# Mutating a minibinder against an EFTu-like domain

The target was the translation elongation factor EFTu-like domain-containing protein from Blastopirellula marina.

Target sequence: MQFTVEEVFYIQPPVDRVVLVGTITNGTVRVGDKLVVHTSAGPVDVDVDNIESIQQGDLKQASKGQQVGLTLTGIRSDQPSKGDRVTPRGGA

Starting binder sequence: MEEKEEEKEEREEEREMLKKQYHEAFSALIKLREEEKEEIEEAENEEEIERIRREYQEKFQILQIIMQILYELLSQ

Structure prediction before any mutation:
Amino acid sequence: MQFTVEEVFYIQPPVDRVVLVGTITNGTVRVGDKLVVHTSAGPVDVDVDNIESIQQGDLKQASKGQQVGLTLTGIRSDQPSKGDRVTPRGGA
Amino acid sequence: MEEKEEEKEEREEEREMLKKQYHEAFSALIKLREEEKEEIEEAENEEEIERIRREYQEKFQILQIIMQILYELLSQ
């Protein structure tokens, strides 16, 4: 699974979640997945709390070619940037 | 405690409406970001770029608050 960040949004407290908008370039992401955001300051471990599709609304999973918003826990809004890659946690 | 079938159906309809509203707010954020990008590309100087970013930041903040309210309701 690979996803590239196109936009960063933030849902303020008490929700306090970062939303990464981007396109899935390989594989499948599912709600509950454990991922890594590769930021300029290093990798950040995140969990997927929600997936929102541009075309289909909320989804339990999304696959290659889909543009989605990934609602994440474990990351601050000032850490990710456009162009950052997102991959599965626990890669080789 | 028993729950009538009609009350369960009404809660599910309300939840679907909230999901639709969240999706609309999410879609509006994406459109605003695209509009901001277009205005910045046409801007002639740094002062104009800074003004555009400030104006759009206010709009983003409003939509993000709406998304916060809806996300919280959907999480109950």

All structures and binding effects described here were predicted by computation, and none was measured.

## 1. Y22→L/L29→Y

The first design changed two residues on the binder's first helix. Y22 had rested against target I11 and E52, and L29 against target F9. The pair came out far behind in the prediction, so the starting design remained the reference. No reliable bound arrangement emerged. Losing the ring at 22 or adding bulk at 29 could each have spoiled the fit.

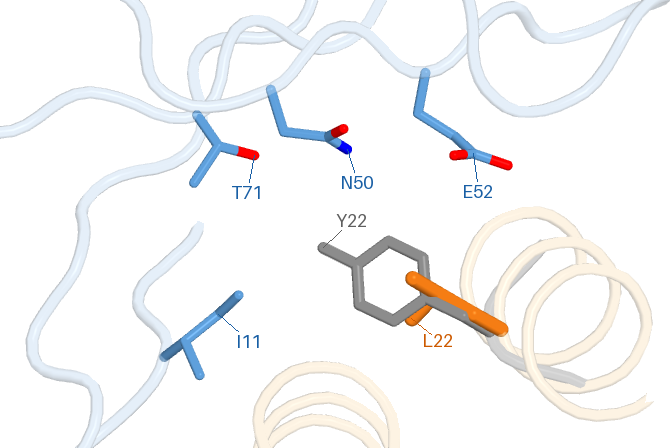
Y22→L overlaid on the reference pose near target I11, N50, E52 and T71, with the old side chain gray, the new one orange and target residues blue. Only one of the repeated predictions is pictured each time, with dashes for its possible hydrogen bonds; a bond that most other predictions lack is treated as absent in the text.

## 2. I65→M

Binder I65, on the second helix, had only grazed target Q12. With methionine in its place, computed binding went down. The new side chain found no lasting contact with the target. So faint a lost contact explained little, though branched isoleucine may have suited the local packing better than flexible methionine.

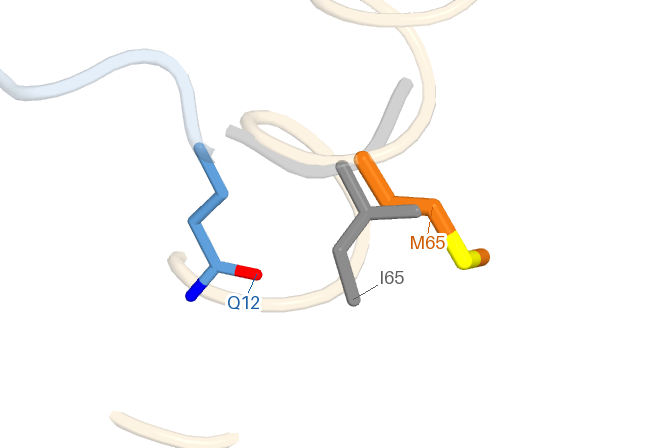
I65→M beside target Q12.

## 3. H23→F/E72→L

Binder H23 had hydrogen-bonded to target E52 and the backbone of S53 and I54, while lying against I54 and G57. Binder E72 had merely brushed target P14 and V15. This design badly underperformed in silico and could not be placed on the target with confidence. Phenylalanine cannot make histidine's side-chain hydrogen bonds, which made position 23 the likelier cause, although the two mutations were not separated.

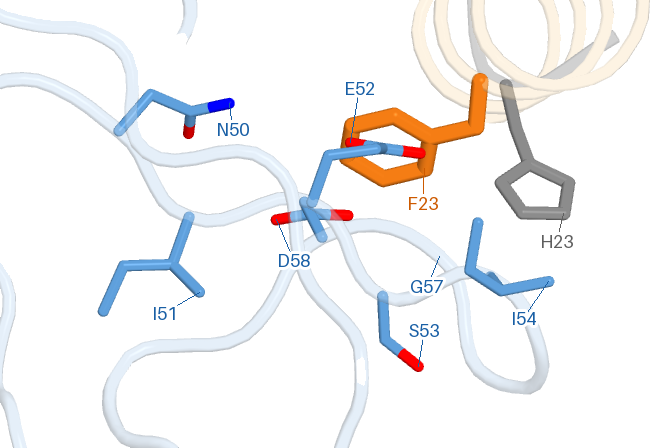
H23→F overlaid on the reference pose, with target E52, S53, I54 and G57.

## 4. Y22→H/Q68→F

Both original binder residues had touched target I11, with Y22 also meeting target E52 and Q68 fitting against the target loop at Q12, P14 and V15. The mutations were predicted to diminish binding sharply, and the binder's position became uncertain. Histidine may have been too short to stand in for tyrosine, or phenylalanine too bulky for the loop.

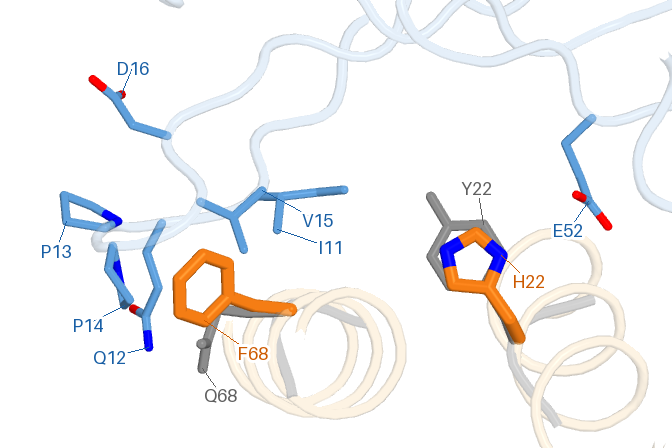
Y22→H/Q68→F superimposed on the reference pose near target I11, Q12, P14, V15 and E52.

## 5. S27→K

On the binder's first helix, S27 had made glancing contact with target I54. Lysine came out ahead in the prediction, and this design became the reference. K27 still only skimmed I54, and binder M67 lost its packing against target I11, so the contacts did not explain the gain. Lysine favors a helix more than serine does, which may have steadied this segment.

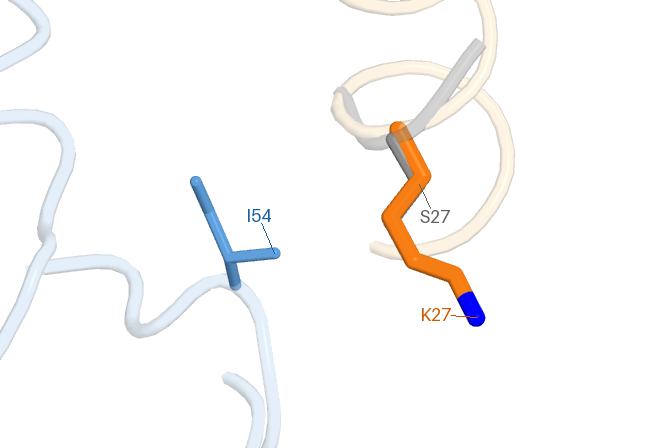
S27→K next to target I54.

## 6. Y22→K

Lysine replaced the binder tyrosine that had lain against target I11 and E52. Computed binding went down steeply. K22 formed salt bridges with target E52 and D58, but binder K19 lost its packing and salt bridge with D58, and binder H23 lost its hydrogen bond to the backbone of target S53. The new charge pairs apparently could not repay the loss of the ring and the disturbance to its neighbors.

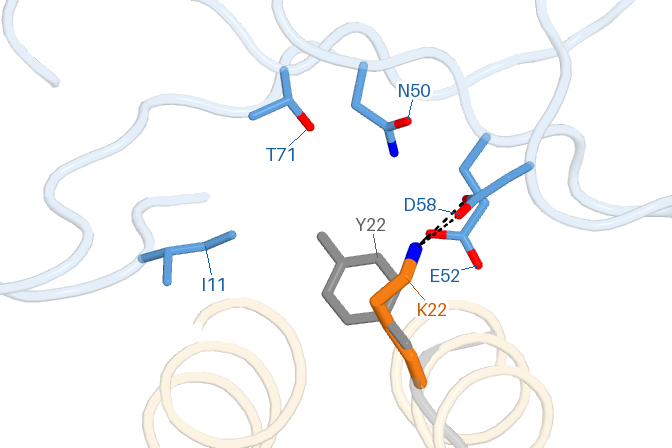
Y22→K among target I11, E52 and D58.

## 7. F26→V/R33→P

Binder F26 had nestled among target V21, E52, I54 and G69. Binder R33 had leaned on target E7 and F9, forming a salt bridge with E7. The combination was predicted to be very harmful, and it yielded no dependable complex. Either mutation could have been responsible, since valine fills much less space than phenylalanine, while proline removes the charge and tends to break a helix.

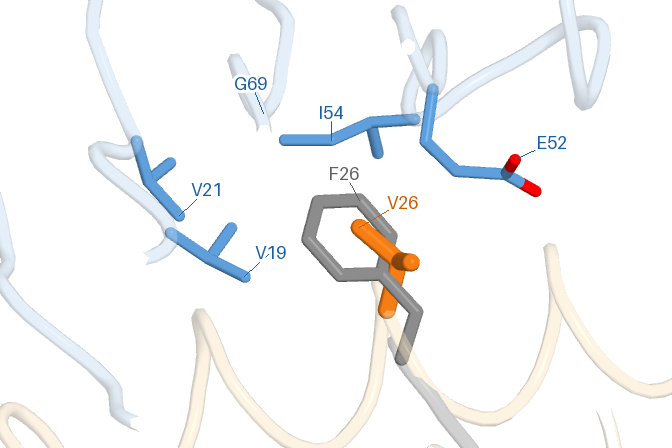
F26→V overlaid on the reference pose near target V21, E52, I54 and G69.

## 8. H23→W

This design changed only binder H23, which had packed and hydrogen-bonded along the target stretch from E52 to G57. Tryptophan finished far behind in the prediction, with no well-defined binding mode. Although it can donate a hydrogen bond, its double ring was probably too large to reproduce histidine's close approach to the target backbone.

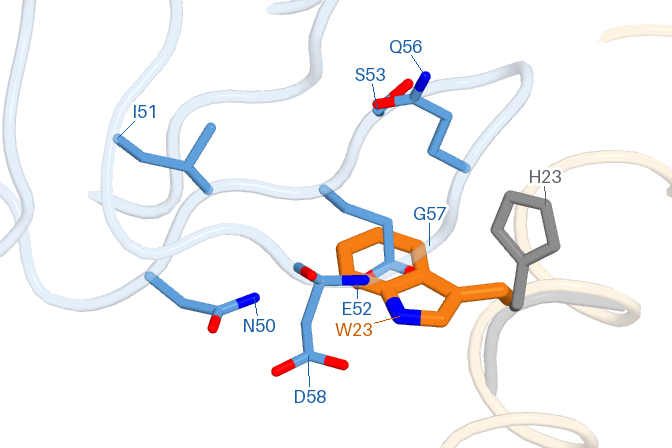
H23→W superimposed on the reference pose beside target E52, S53, G57 and D58.

## 9. Q68→G/E72→A

Two side chains on the binder's second helix were shortened. Q68 had sat against target I11, Q12, P14 and V15, whereas E72 had scarcely reached the last two. The design underperformed in silico by a wide margin.

G68 and A72 made only faint contacts. Binder Q64 gained a backbone-to-backbone hydrogen bond with target Q12 and binder I65 settled against the same residue, while binder I30 lost its packing with target V21. The missing glutamine side chain and glycine's poor helix propensity were plausible causes, though a contribution from A72 could not be excluded.

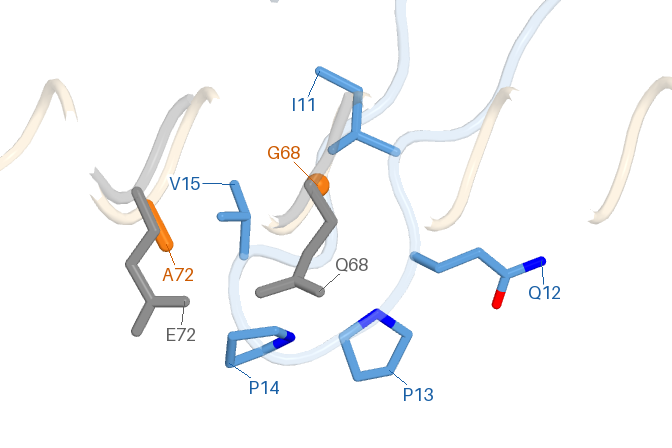
Q68→G/E72→A facing target I11 through V15.

## 10. Y22→F

This mutation removed just the hydroxyl from binder Y22, keeping the ring of a residue that had contacted target I11 and E52. It was predicted to diminish binding severely, and no trustworthy bound structure was obtained. Y22 had shown no hydrogen bond to the target, so its contacts left this sensitivity unexplained. The hydroxyl may have suited the polar surroundings of E52 or helped orient the ring.

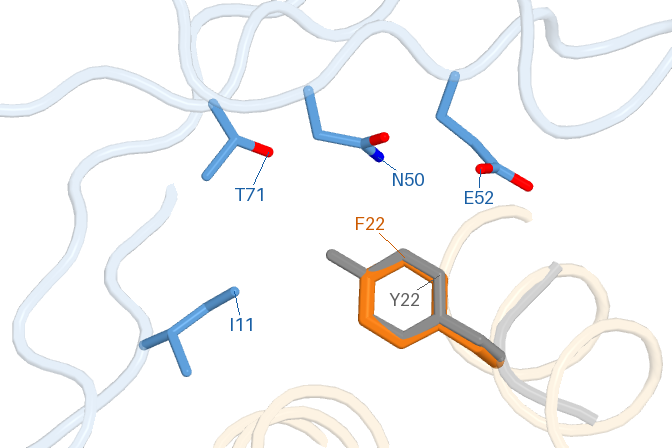
Y22→F with target I11, N50, E52 and T71.

## 11. K37→N/F60→E

Binder K37 had formed a salt bridge with target E7 but also sat near the positive charge of target K82. Binder F60 had rested on target F9. Together the mutations were predicted to boost binding, and both joined S27→K in the new reference.

N37 hydrogen-bonded to target E7, E60 retained only slight contact with target F9, and binder R33 gained a hydrogen bond to the backbone of target V8. A neutral amide may have kept the link to E7 while relieving repulsion from K82, but neither mutation was tested alone.

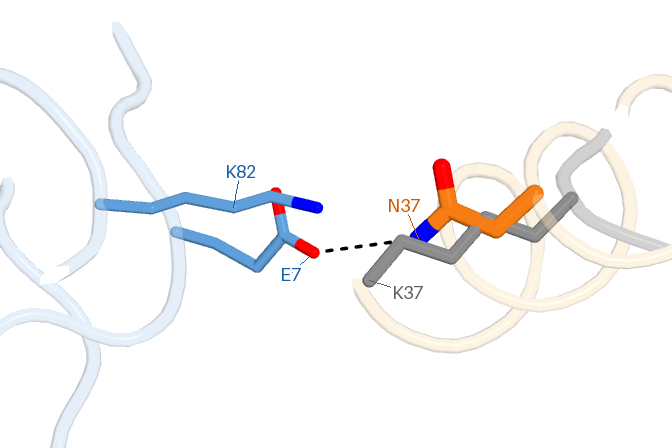
K37→N near target E7 and K82.

## 12. L29→Q/E60→S

Both binder positions bordered target F9, which L29 had pressed against and E60 had only grazed. Computed binding went down with the pair. Q29 still packed against F9, while S60 had no persistent target contact. A polar amide may have been a poorer neighbor for the aromatic ring, or serine may have weakened the second helix.

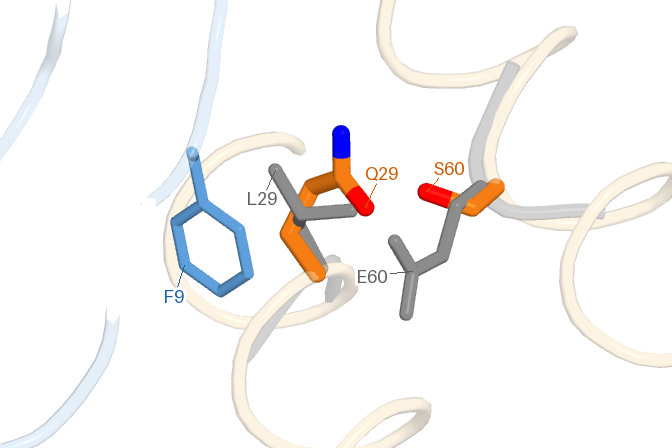
L29→Q/E60→S around target F9.

## 13. M17→G

M17, on the binder's first helix, had made no stable contact with the target. Glycine was predicted to be harmless but offered no clear gain, so it was not carried forward. G17 likewise stayed out of the interface, which probably explained why even a residue that tends to loosen helices was tolerated.

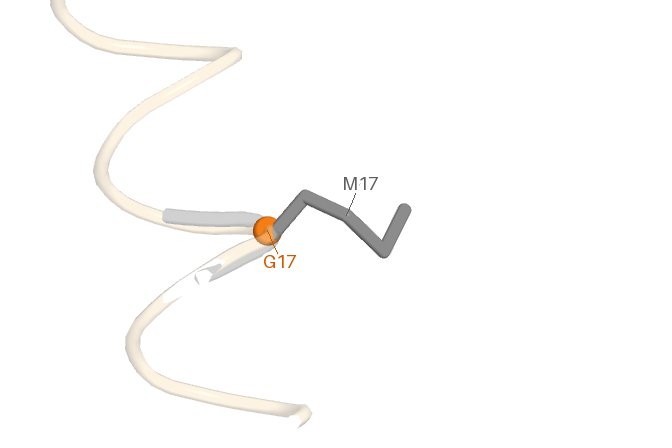
M17→G, with no target residue near enough to be drawn.

## 14. H23→Q/M67→T

In the reference, binder H23 had hydrogen-bonded to target E52 and the I54 backbone and lain against I54 and G57. Binder M67 had contacted target I11. The new design fell far behind in the prediction and lacked a convincing placement on the target. Glutamine, though polar, may not have matched the geometry of histidine's ring. Threonine, short and less suited to a helix, could also have contributed.

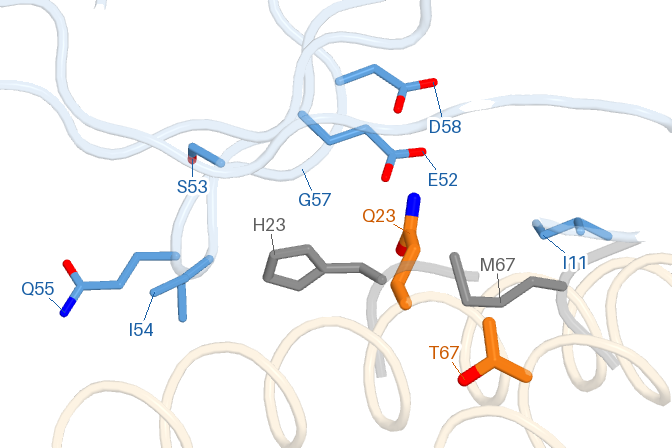
H23→Q/M67→T overlaid on the reference pose with target I11, E52, I54 and G57.

## 15. Q64→L

Binder Q64 had hydrogen-bonded to the backbone of target Y10 in the starting design, but in the reference it only brushed target F9, Y10 and I11. Leucine outperformed it in silico and was adopted into the reference. L64 touched the same three residues lightly, and binder Q68 lost its packing against target P14, so the contacts offered no clear explanation. A nonpolar, helix-favoring side chain may simply have suited this hydrophobic stretch better.

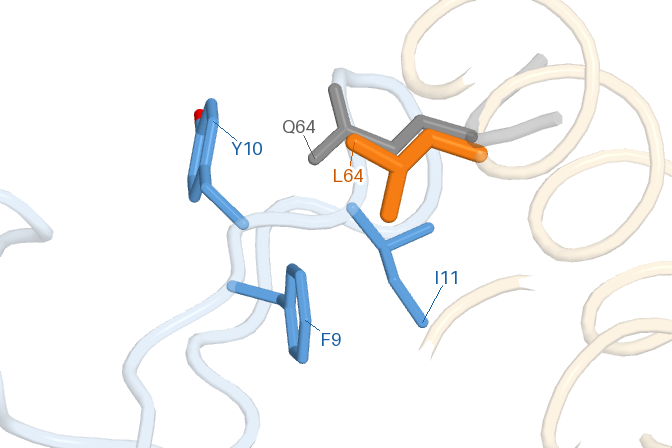
Q64→L alongside target F9, Y10 and I11.

## 16. L64→Q/I65→S

This design restored glutamine at binder position 64 and put serine next to it. L64 had lightly touched target F9, Y10 and I11, and I65 had skimmed target Q12. The pair was predicted to be harmful. Q64 kept the same light contacts, S65 made no consistent ones, and binder Q68 lost its packing with target Q12. The result agreed with the single mutations, in which leucine was preferred to glutamine at 64 and isoleucine to methionine at 65.

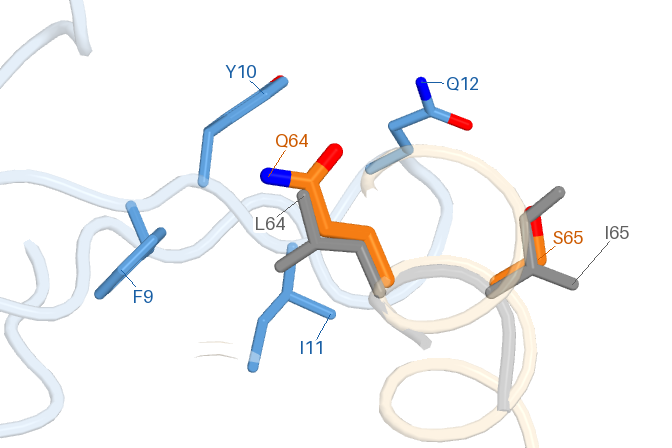
L64→Q/I65→S beside target F9 through Q12.

## 17. F26→R

Arginine replaced binder F26, whose ring had sat among target V21, E52, I54 and G69. Computed binding went down drastically, and the complex could not be modelled reliably. Despite the nearby negative charge of E52, this largely nonpolar patch probably needed a broad hydrophobic side chain. That reading also fitted the earlier design with valine here.

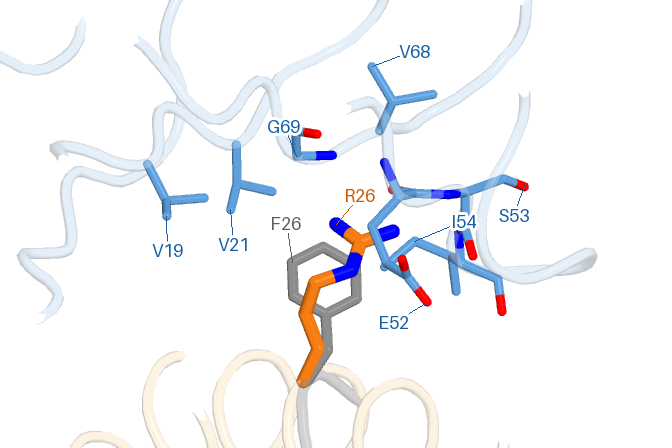
F26→R superimposed on the reference pose among target V21, E52, I54 and G69.

## 18. L29→A

Binder L29, which had rested on target F9, was trimmed to alanine. The design came out about level in the prediction, and the reference kept its leucine. A29 still met F9, and binder I30 and L64 now packed against that ring too, possibly making up for the smaller side chain.

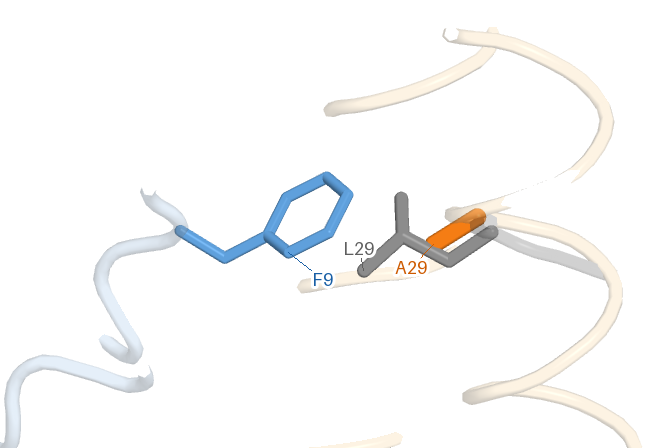
L29→A next to target F9.

## The final design and what the target favored

The best design overall was design 15, which carried S27→K/K37→N/F60→E/Q64→L. It came out far ahead of the starting design in the prediction, and its interface was modelled with confidence.

Final binder sequence: MEEKEEEKEEREEEREMLKKQYHEAFKALIKLREEENEEIEEAENEEEIERIRREYQEKEQILLIIMQILYELLSQ

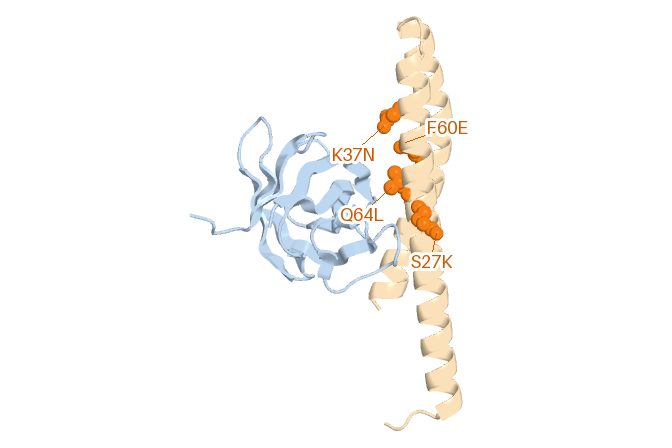
The whole final complex, with the target pale blue, the binder pale orange and the side chains that differ from the start as orange spheres.

On the binder's first helix, the predictions favored keeping three particular rings: tyrosine at 22 against target E52, histidine at 23 for hydrogen bonds to the backbone of target S53 and I54, and phenylalanine at 26 on the patch around target V21, I54 and G69. Binder I30 extended that nonpolar packing, while binder K19 and R33 formed flanking salt bridges with target D58 and E7, respectively. On the second helix, binder M67 and Q68 covered target I11, with Q68 reaching the adjoining loop, and binder Y71 met target V15, N50 and T71 and hydrogen-bonded to D49. None of these supporting residues was mutated alone, so their individual worth remained uncertain.

The predicted gains came at the margins of the interface. They favored lysine at binder position 27, leucine at 64, and the pairing of a neutral asparagine at 37 with glutamate at 60. Isoleucine was best retained at 65, while position 29 accepted leucine or alanine against target F9.

The predictions argued against replacing the three central rings, even with close relatives, and against trading their packing for a charged side chain. Designs with proline at binder position 33, or with glycine or phenylalanine at 68, were also strongly disfavored, although each carried a second mutation.